# A nanobody against a DUF371 domain-containing protein

An arginine on one of the target's strands lay within reach of both CDR1 and CDR2 of our nanobody, offering a charged tip for hydrogen bonds and a long stem for packing. The target was a DUF371 domain-containing protein from Nitrososphaerota. Every structure and binding change here was predicted by computation, and none was observed in an experiment.

The target sequence was: MVQDEVIFYGHPNVQSLHGKTVEITKDEHLTLRGDCIIGVRASKACADLDETLKRRLASNDSVVSIEIMVGSETFVINGRGDERISLQNPHDIVIRKTNFVCPRTLSVRCDKASSDVPRKIVKMLQDKDAKGIFRITIE

The starting nanobody was: EVQLVESGGGLVQPGRSLTLSCAASGSTFKYDTMGWYRQAPGKQRELVAAILTKATLYADSVKGRFTISRDNAKNSIYLQMNSLRPEDTALYYCARRRPLRDRKEYWGQGTQVTVSS

Co-folded model of the target and the binder:
């Protein structure tokens, strides 16, 4: 079992309405066009993740669990690794329901996207001071 | 068989401090989410603090006064409670959640904290 965790913060423009992706970013800026972004000012991007975790994600057989925690609320997304995953991007982390891989892609074939995040959690994340935790677990 | 045993509760005067402890049994403790919850009479159980590997979350009502920590070598978590107020009076529970698919939650029996003059 290997884990890593990323702290992120809310933003007034968090919508969490994208049907295929979830994203967190180190950037402080978020416009309403960024409808897959659930958090800003992230403590880590893809490039900063644990090296053992990165090696495990670069496999088609890896099973990935992603926990999004805000206050007392938890939302879980299950996905897979992919041999093409590089985790080279220094700004963002993206998970995808599809199998598309780019340097921002952490996990593919996920069972949930940002539109599936409970609206209670989304409302909490519209506060710029709300702290969230994005935890990645691979067996 | 997961067991959680809380200790450290008691009666204290306002403004004083207490430390709660929770000892957990079994392996894989370091991967679990641990937390403290409390329930006052007539109220719902509420999160006080949670700790993952390193990241922590606190209820707004205790932020800056309470600190959660974990010691993976002792399979234990702690809650340092400073500047206690009468409204902190409650039964405090230790909780453990597995991070994987089964995600079972385990609860202790609780330890009473009473803040009163």
């Amino acid at each position: 079992m290997v884990q890593d965790e990323v702290i992120f913060y809310g933003h007034p423009n968090v919508q969490s309405l994208h049907g295929k992706t979830v994203e967190i970013t180190k950037d402080e800026h978020l416009t309403l066009r960024g409808d897959c972004i659930i958090g800003v000012r992230a403590s880590k991007a893809c490039a900063d993740l644990d090296e053992t975790l990165k090696r495990r994600l670069a496999s088609n057989d890896s099973v990935v669990s992603i926990e999004i925690m805000v206050g007392s609320e938890t939302f879980v997304i299950n996905g897979r690794g992919d041999e093409r995953i590089s985790l080279q991007n220094p700004h963002d982390i993206v998970i995808r329901k599809t199998n598309f891989v780019c340097p921002r892609t952490l996990s593919v074939r996920c069972d949930k996207a940002s539109s599936d995040v409970p609206r209670k959690i989304v409302k909490m994340l519209q506060d710029k001071d709300a702290k969230g935790i994005f935890r990645i677990t691979i067996e | 068989e997961v067991q959680l045993v809380e200790s450290g509760g008691g009666l204290v005067q306002p403004g004083r401090s207490l430390t709660l402890s929770c000892a957990a049994s079994g392996s894989t403790f370091k991967y679990d989410t641990m937390g403290w919850y409390r329930q006052a009479p007539g109220k719902q159980r509420e999160l006080v603090a949670a700790i993952l590997t390193k990241a922590t979350l606190y209820a707004d009502s205790v932020k800056g006064r309470f600190t959660i920590s974990r010691d993976n070598a002792k399979n234990s978590i702690y809650l340092q409670m400073n500047s206690l107020r009468p409204e902190d009076t409650a039964l405090y529970y230790c909780a453990r959640r597995r991070p994987l698919r089964d995600r079972k939650e385990y609860w202790g029996q609780g330890t009473q904290v009473t803040v009163s003059s």

That arginine was R135, numbering each chain sequentially rather than by an antibody scheme. Binder CDR1 also met the target's N-terminus, CDR2 made backbone hydrogen bonds to target E5 and K131, and CDR3 reached target T74, V76 and both ends of the chain.

## P99->R

The first design put arginine in place of binder P99, a CDR3 residue that only grazed target M1, Q3, S65, E67, R135 and T137. Relative to the starting baseline, the replacement seemed to strongly disfavor predicted complex formation. No reliable pose emerged. Perhaps arginine was too large for the space, or the loop needed proline's rigidity.

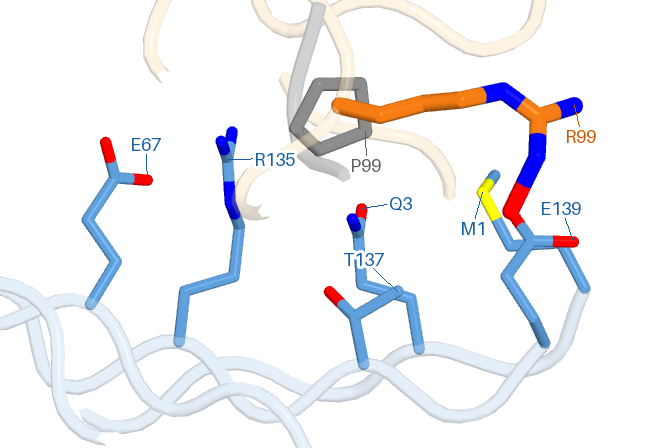
P99->R near target M1, Q3, R135 and T137, with the old side chain gray, the new one orange and target residues blue. Dashes in these pictures mark polar contacts in a single prediction; some don't hold up in repeat predictions, and the text doesn't count them.

## L52->E

Binder L52, in CDR2, rested against target M69, I133 and R135, and here it became glutamate. As far as predicted binding went, this was highly detrimental. The nanobody could not be placed with confidence. Plausibly, a carboxylate was costly to bury so near the target's acidic E5.

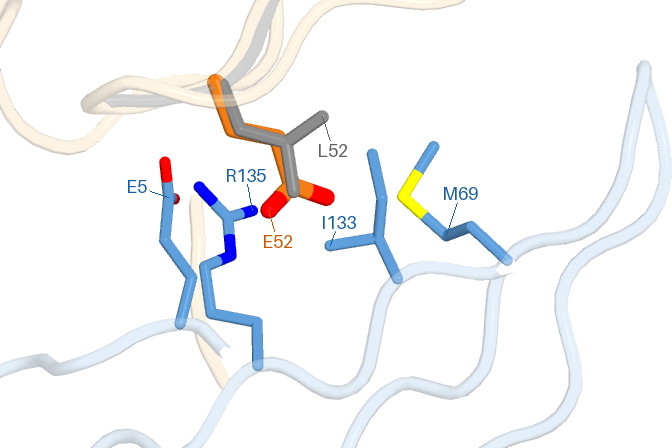
L52->E, laid onto the earlier pose, with target E5, M69, I133 and R135.

## T53->I

Next door, isoleucine replaced binder T53, which hydrogen-bonded to target Q3 through its side chain and to E5 through its backbone. Following the replacement, predicted binding was enhanced, and this design became the baseline. I53 kept the backbone bond and lay along target Q3, D4 and E5. Even polar residues offer carbon surface, and isoleucine's longer reach probably repaid the lost hydrogen bond.

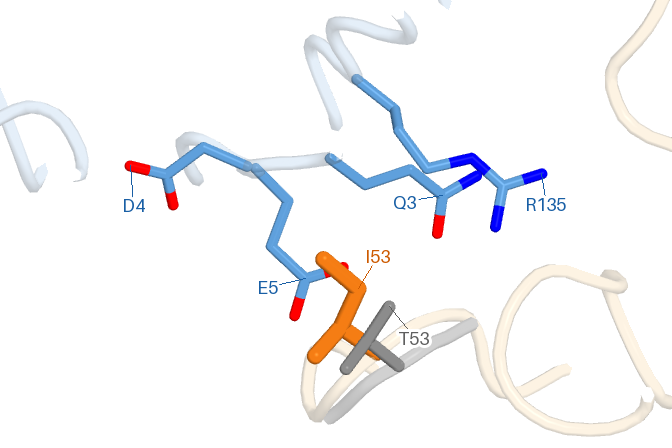
T53->I beside target Q3, D4, E5 and R135.

## R97->Y

In the new baseline, binder R97 of CDR3 formed a salt bridge with target E67. Relative to that baseline, tyrosine here was predicted to strongly disfavor complex formation. There was no trustworthy pose to inspect, but a rigid, neutral ring may have been a poor substitute for a flexible, charged chain.

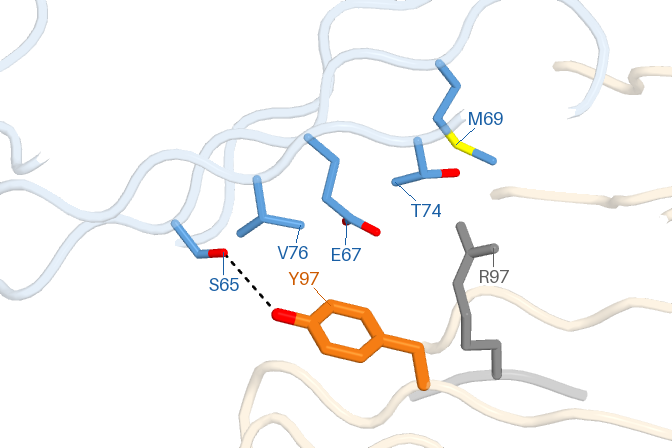
R97->Y with target E67, M69, T74 and V76.

## L52->S

Serine then replaced binder L52, the leucine lying against target M69, I133 and R135. For modelled binding, the replacement was roughly neutral, and the baseline kept leucine. S52 still touched I133 and now hydrogen-bonded to target E5 and R135, so a small hydroxyl apparently made up for the packing it gave away.

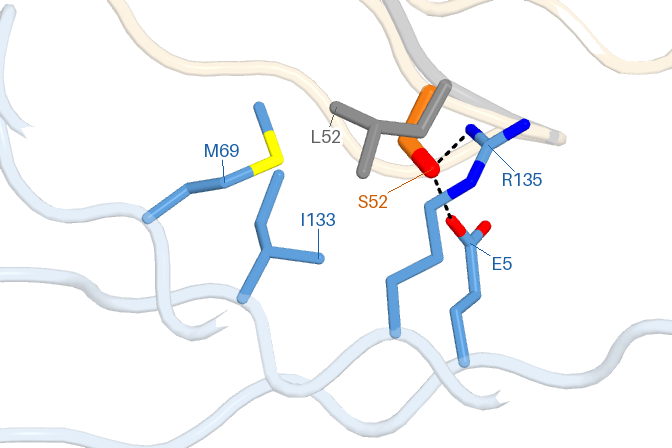
L52->S among target E5, M69, I133 and R135.

## T33->G

Binder T33, in CDR1, hydrogen-bonded to target R135, and this design made it glycine. Following the replacement, computed binding was sharply reduced, and no dependable pose was found. Glycine removed the hydroxyl available to the arginine and may also have loosened the backbone.

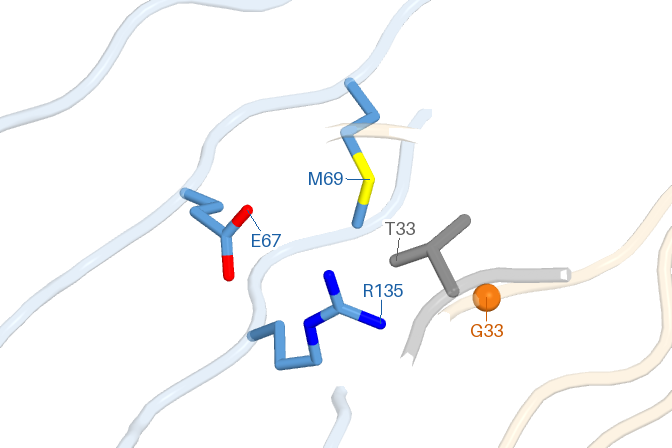
T33->G near target E67, M69 and R135.

## Y31->V

Also in CDR1, valine replaced binder Y31, which leaned on target M1 and Q3, hydrogen-bonded to the M1 backbone, and used its own backbone to bond with Q3. Against the baseline, this seemed to strongly disfavor the modelled complex. V31 kept those contacts except the bond to M1, suggesting that tyrosine's hydroxyl, or the ring carrying it, mattered.

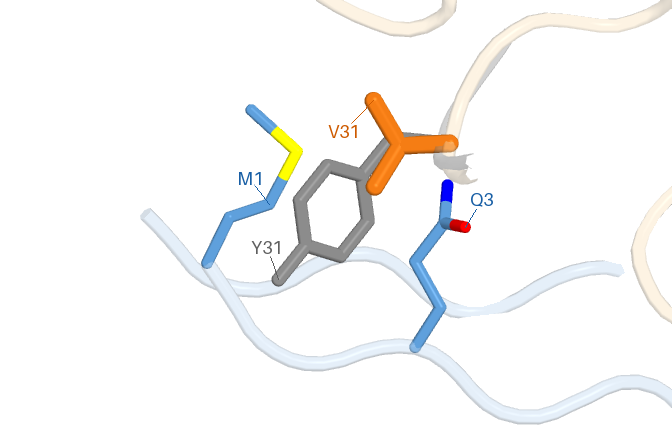
Y31->V beside target M1 and Q3.

## L52->Q

Back in CDR2, glutamine took the place of binder L52 and its contacts with target M69, I133 and R135. As far as predicted binding went, it was very detrimental, and the pose was uncertain. Glutamine is uncharged, so charge alone was unlikely to explain the glutamate result. A polar group larger than serine's may simply have fitted badly.

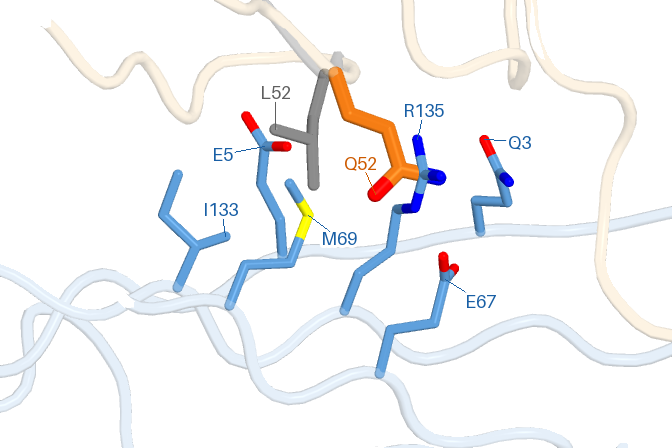
L52->Q, overlaid on the earlier pose, with target E5, M69, I133 and R135.

## L52->H

Another design set histidine where binder L52 met target M69, I133 and R135. Following this replacement, expected binding fell steeply. No convincing arrangement emerged, but the result fitted the idea that this spot had trouble accommodating bulky polar groups.

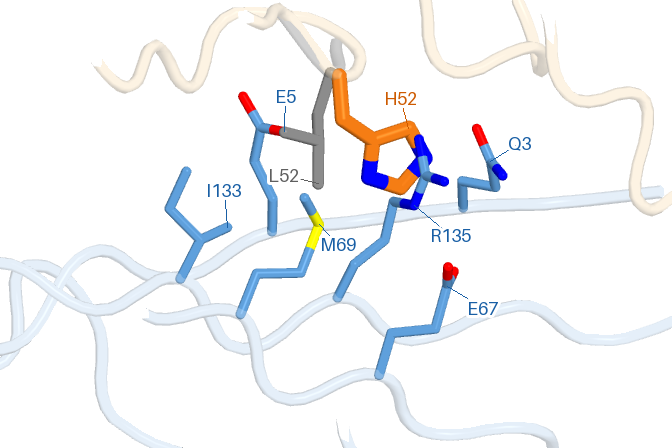
L52->H, laid onto the earlier pose, with target E5, M69, I133 and R135.

## I53->K

Binder I53, lying along target Q3, D4 and E5 with a backbone bond to E5, became lysine. Relative to the baseline, this was computed to strongly disfavor complex formation. The binding geometry was left unresolved. Acidic neighbors were apparently not enough to reward a positive charge, perhaps because flexible lysine packed less snugly than isoleucine.

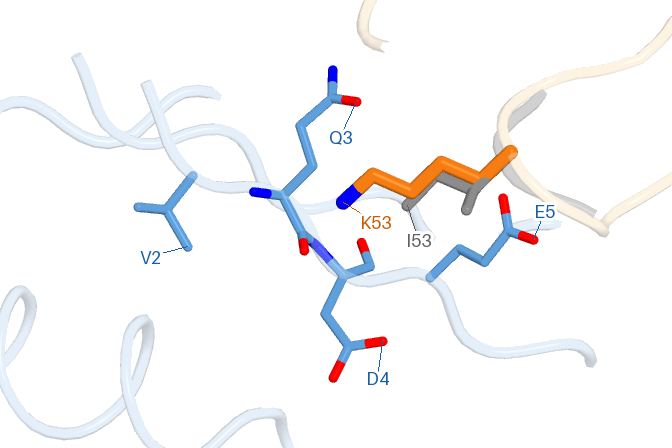
I53->K, overlaid on the earlier pose, beside target V2, Q3, D4 and E5.

## D102->N

Binder D102, in CDR3, had no lasting contact with the target and was replaced by asparagine. For predicted binding, this was beneficial, and the design became the baseline, carrying both I53 and N102. The asparagine had no lasting contact either, so the contacts did not explain the gain. Removing a negative charge might have altered the loop's shape or eased its approach to an acidic surface.

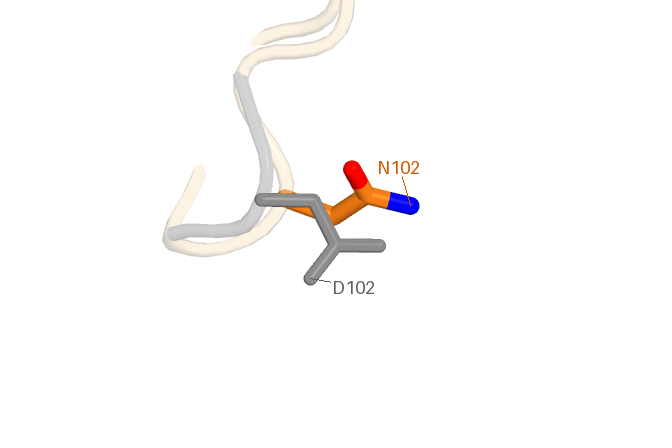
D102->N, with no target residue close enough to be drawn.

## R101->P

Proline then replaced the neighboring binder R101, which rested on target N78. Following the replacement, modelled binding was greatly reduced. P101 touched target E139 instead, and binder L100 picked up target E67. Farther off, binder Y31 lost its backbone bonds to target Q3 and R135, and binder I53 left target D4. Proline probably reshaped CDR3 enough to disturb the other loops' seating.

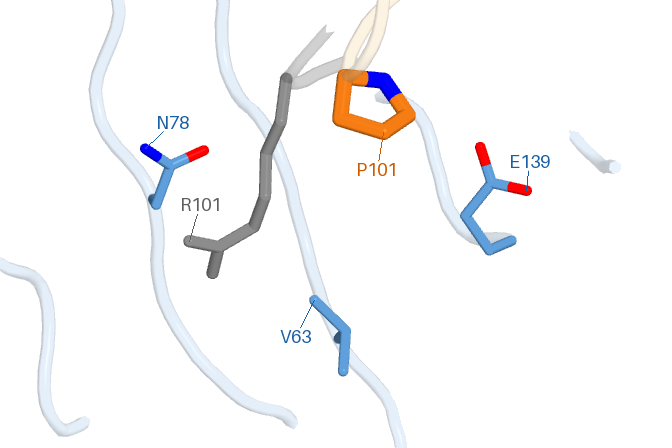
R101->P with target V63, N78 and E139.

## L52->G

Glycine removed the side chain with which binder L52 contacted target M69, I133 and R135. Compared with the baseline, this seemed to disfavor predicted complex formation. G52 only brushed target E5 and R135. Binder framework residue L47 gained contact with target G71, while binder Y31 lost its bond to the target M1 backbone. Unlike serine, glycine presumably offered nothing in exchange for the lost packing.

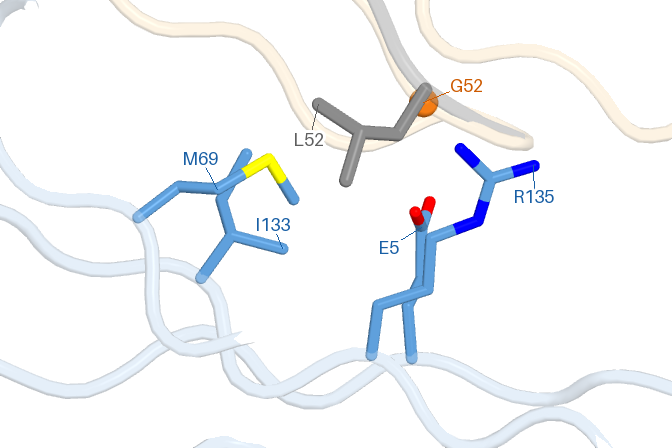
L52->G among target E5, M69, I133 and R135.

## I53->V

Valine trimmed a carbon from binder I53, which covered target Q3, D4 and E5 and bonded to E5 through its backbone. As far as computed binding went, this was severely detrimental. Without a reliable pose, the size of the loss was hard to explain. Valine may have lacked both isoleucine's reach and threonine's hydrogen bond.

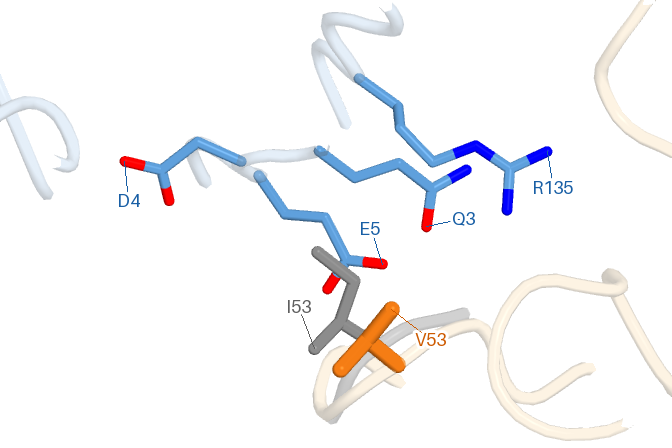
I53->V beside target Q3, D4, E5 and R135.

## K54->Y

Binder K54, whose contact was a backbone hydrogen bond from CDR2 to target E5, became tyrosine. Afterward, predicted binding was much reduced, and the nanobody found no well-defined placement. Tyrosine could in principle make the same backbone bond, so the cause may have been ring bulk or the loss of positive charge near target D4 and E5.

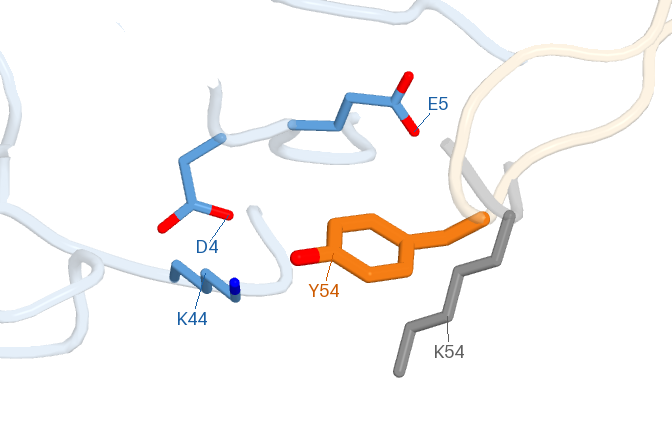
K54->Y near target D4, E5 and K44.

## R103->N

In CDR3, asparagine replaced binder R103, which lay against target V76. Relative to the baseline, this seemed to leave modelled complex formation about the same, and arginine stayed. N103 only skimmed V76, suggesting that this contact contributed little.

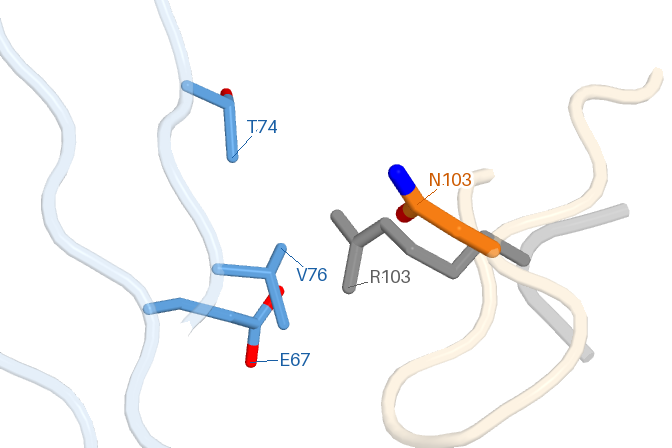
R103->N with target E67, T74 and V76.

## Y31->A

Alanine replaced binder Y31, which packed against target M1 and Q3, bonded to the M1 backbone, and made backbone bonds to Q3 and R135. For expected binding, this was highly detrimental. A31 retained only the M1 packing and the backbone bond to Q3. As with valine, a short side chain apparently could not stand in for the ring and hydroxyl.

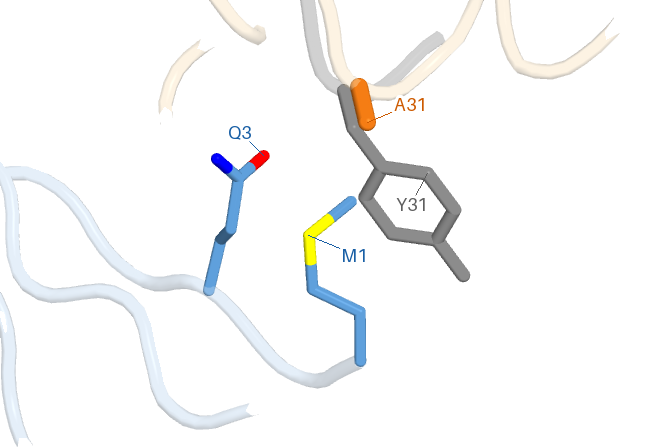
Y31->A beside target M1 and Q3.

## R97->T

In this baseline, binder R97 made only glancing contact with target M69 and T74, and it was replaced by threonine. Following the replacement, predicted binding was reduced. T97 had no persistent target contact, and binder P99 came away from target T137. Taken with the tyrosine result, this hinted that arginine helped through its charge or by positioning CDR3.

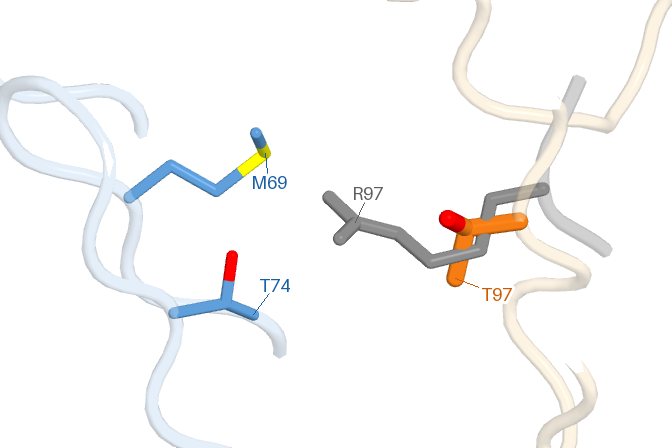
R97->T near target M69 and T74.

## The resulting design

The best design combined T53->I and D102->N. It was predicted to bind far better than the starting nanobody, with moderate confidence in the modelled interface.

Its sequence was: EVQLVESGGGLVQPGRSLTLSCAASGSTFKYDTMGWYRQAPGKQRELVAAILIKATLYADSVKGRFTISRDNAKNSIYLQMNSLRPEDTALYYCARRRPLRNRKEYWGQGTQVTVSS

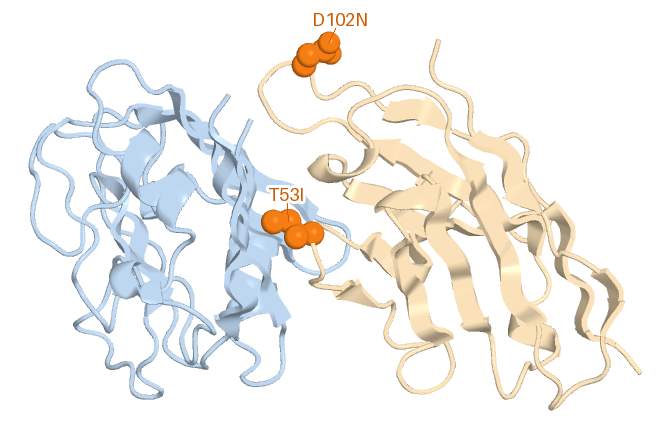
The whole final complex, with the target pale blue, the binder pale orange, and the side chains from T53->I and D102->N as orange spheres.

## What this target wanted from a binder

The predictions favored a binder that held the target's N-terminal residues and the patch around M69, I133 and R135. In CDR1, that meant tyrosine at 31, reaching the target M1 backbone, and threonine at 33, bonding to target R135. Shrinking either was costly.

In CDR2, they favored leucine at 52 for packing, or serine with compensating hydrogen bonds, over glycine and especially over larger polar residues. Position 53 did best with isoleucine and poorly with valine or lysine, while 54 preferred lysine to tyrosine. Binder residues 53 to 56 supplied backbone bonds to target E5 or K131, and binder L57 added packing, although 55 to 57 were never varied.

In CDR3, the predictions favored arginine at 97, proline at 99 and neutral asparagine over aspartate at 102, while 103 tolerated a shorter side chain. They argued against proline at 101, and against assuming that a loop residue was free to change just because it hardly touched the target.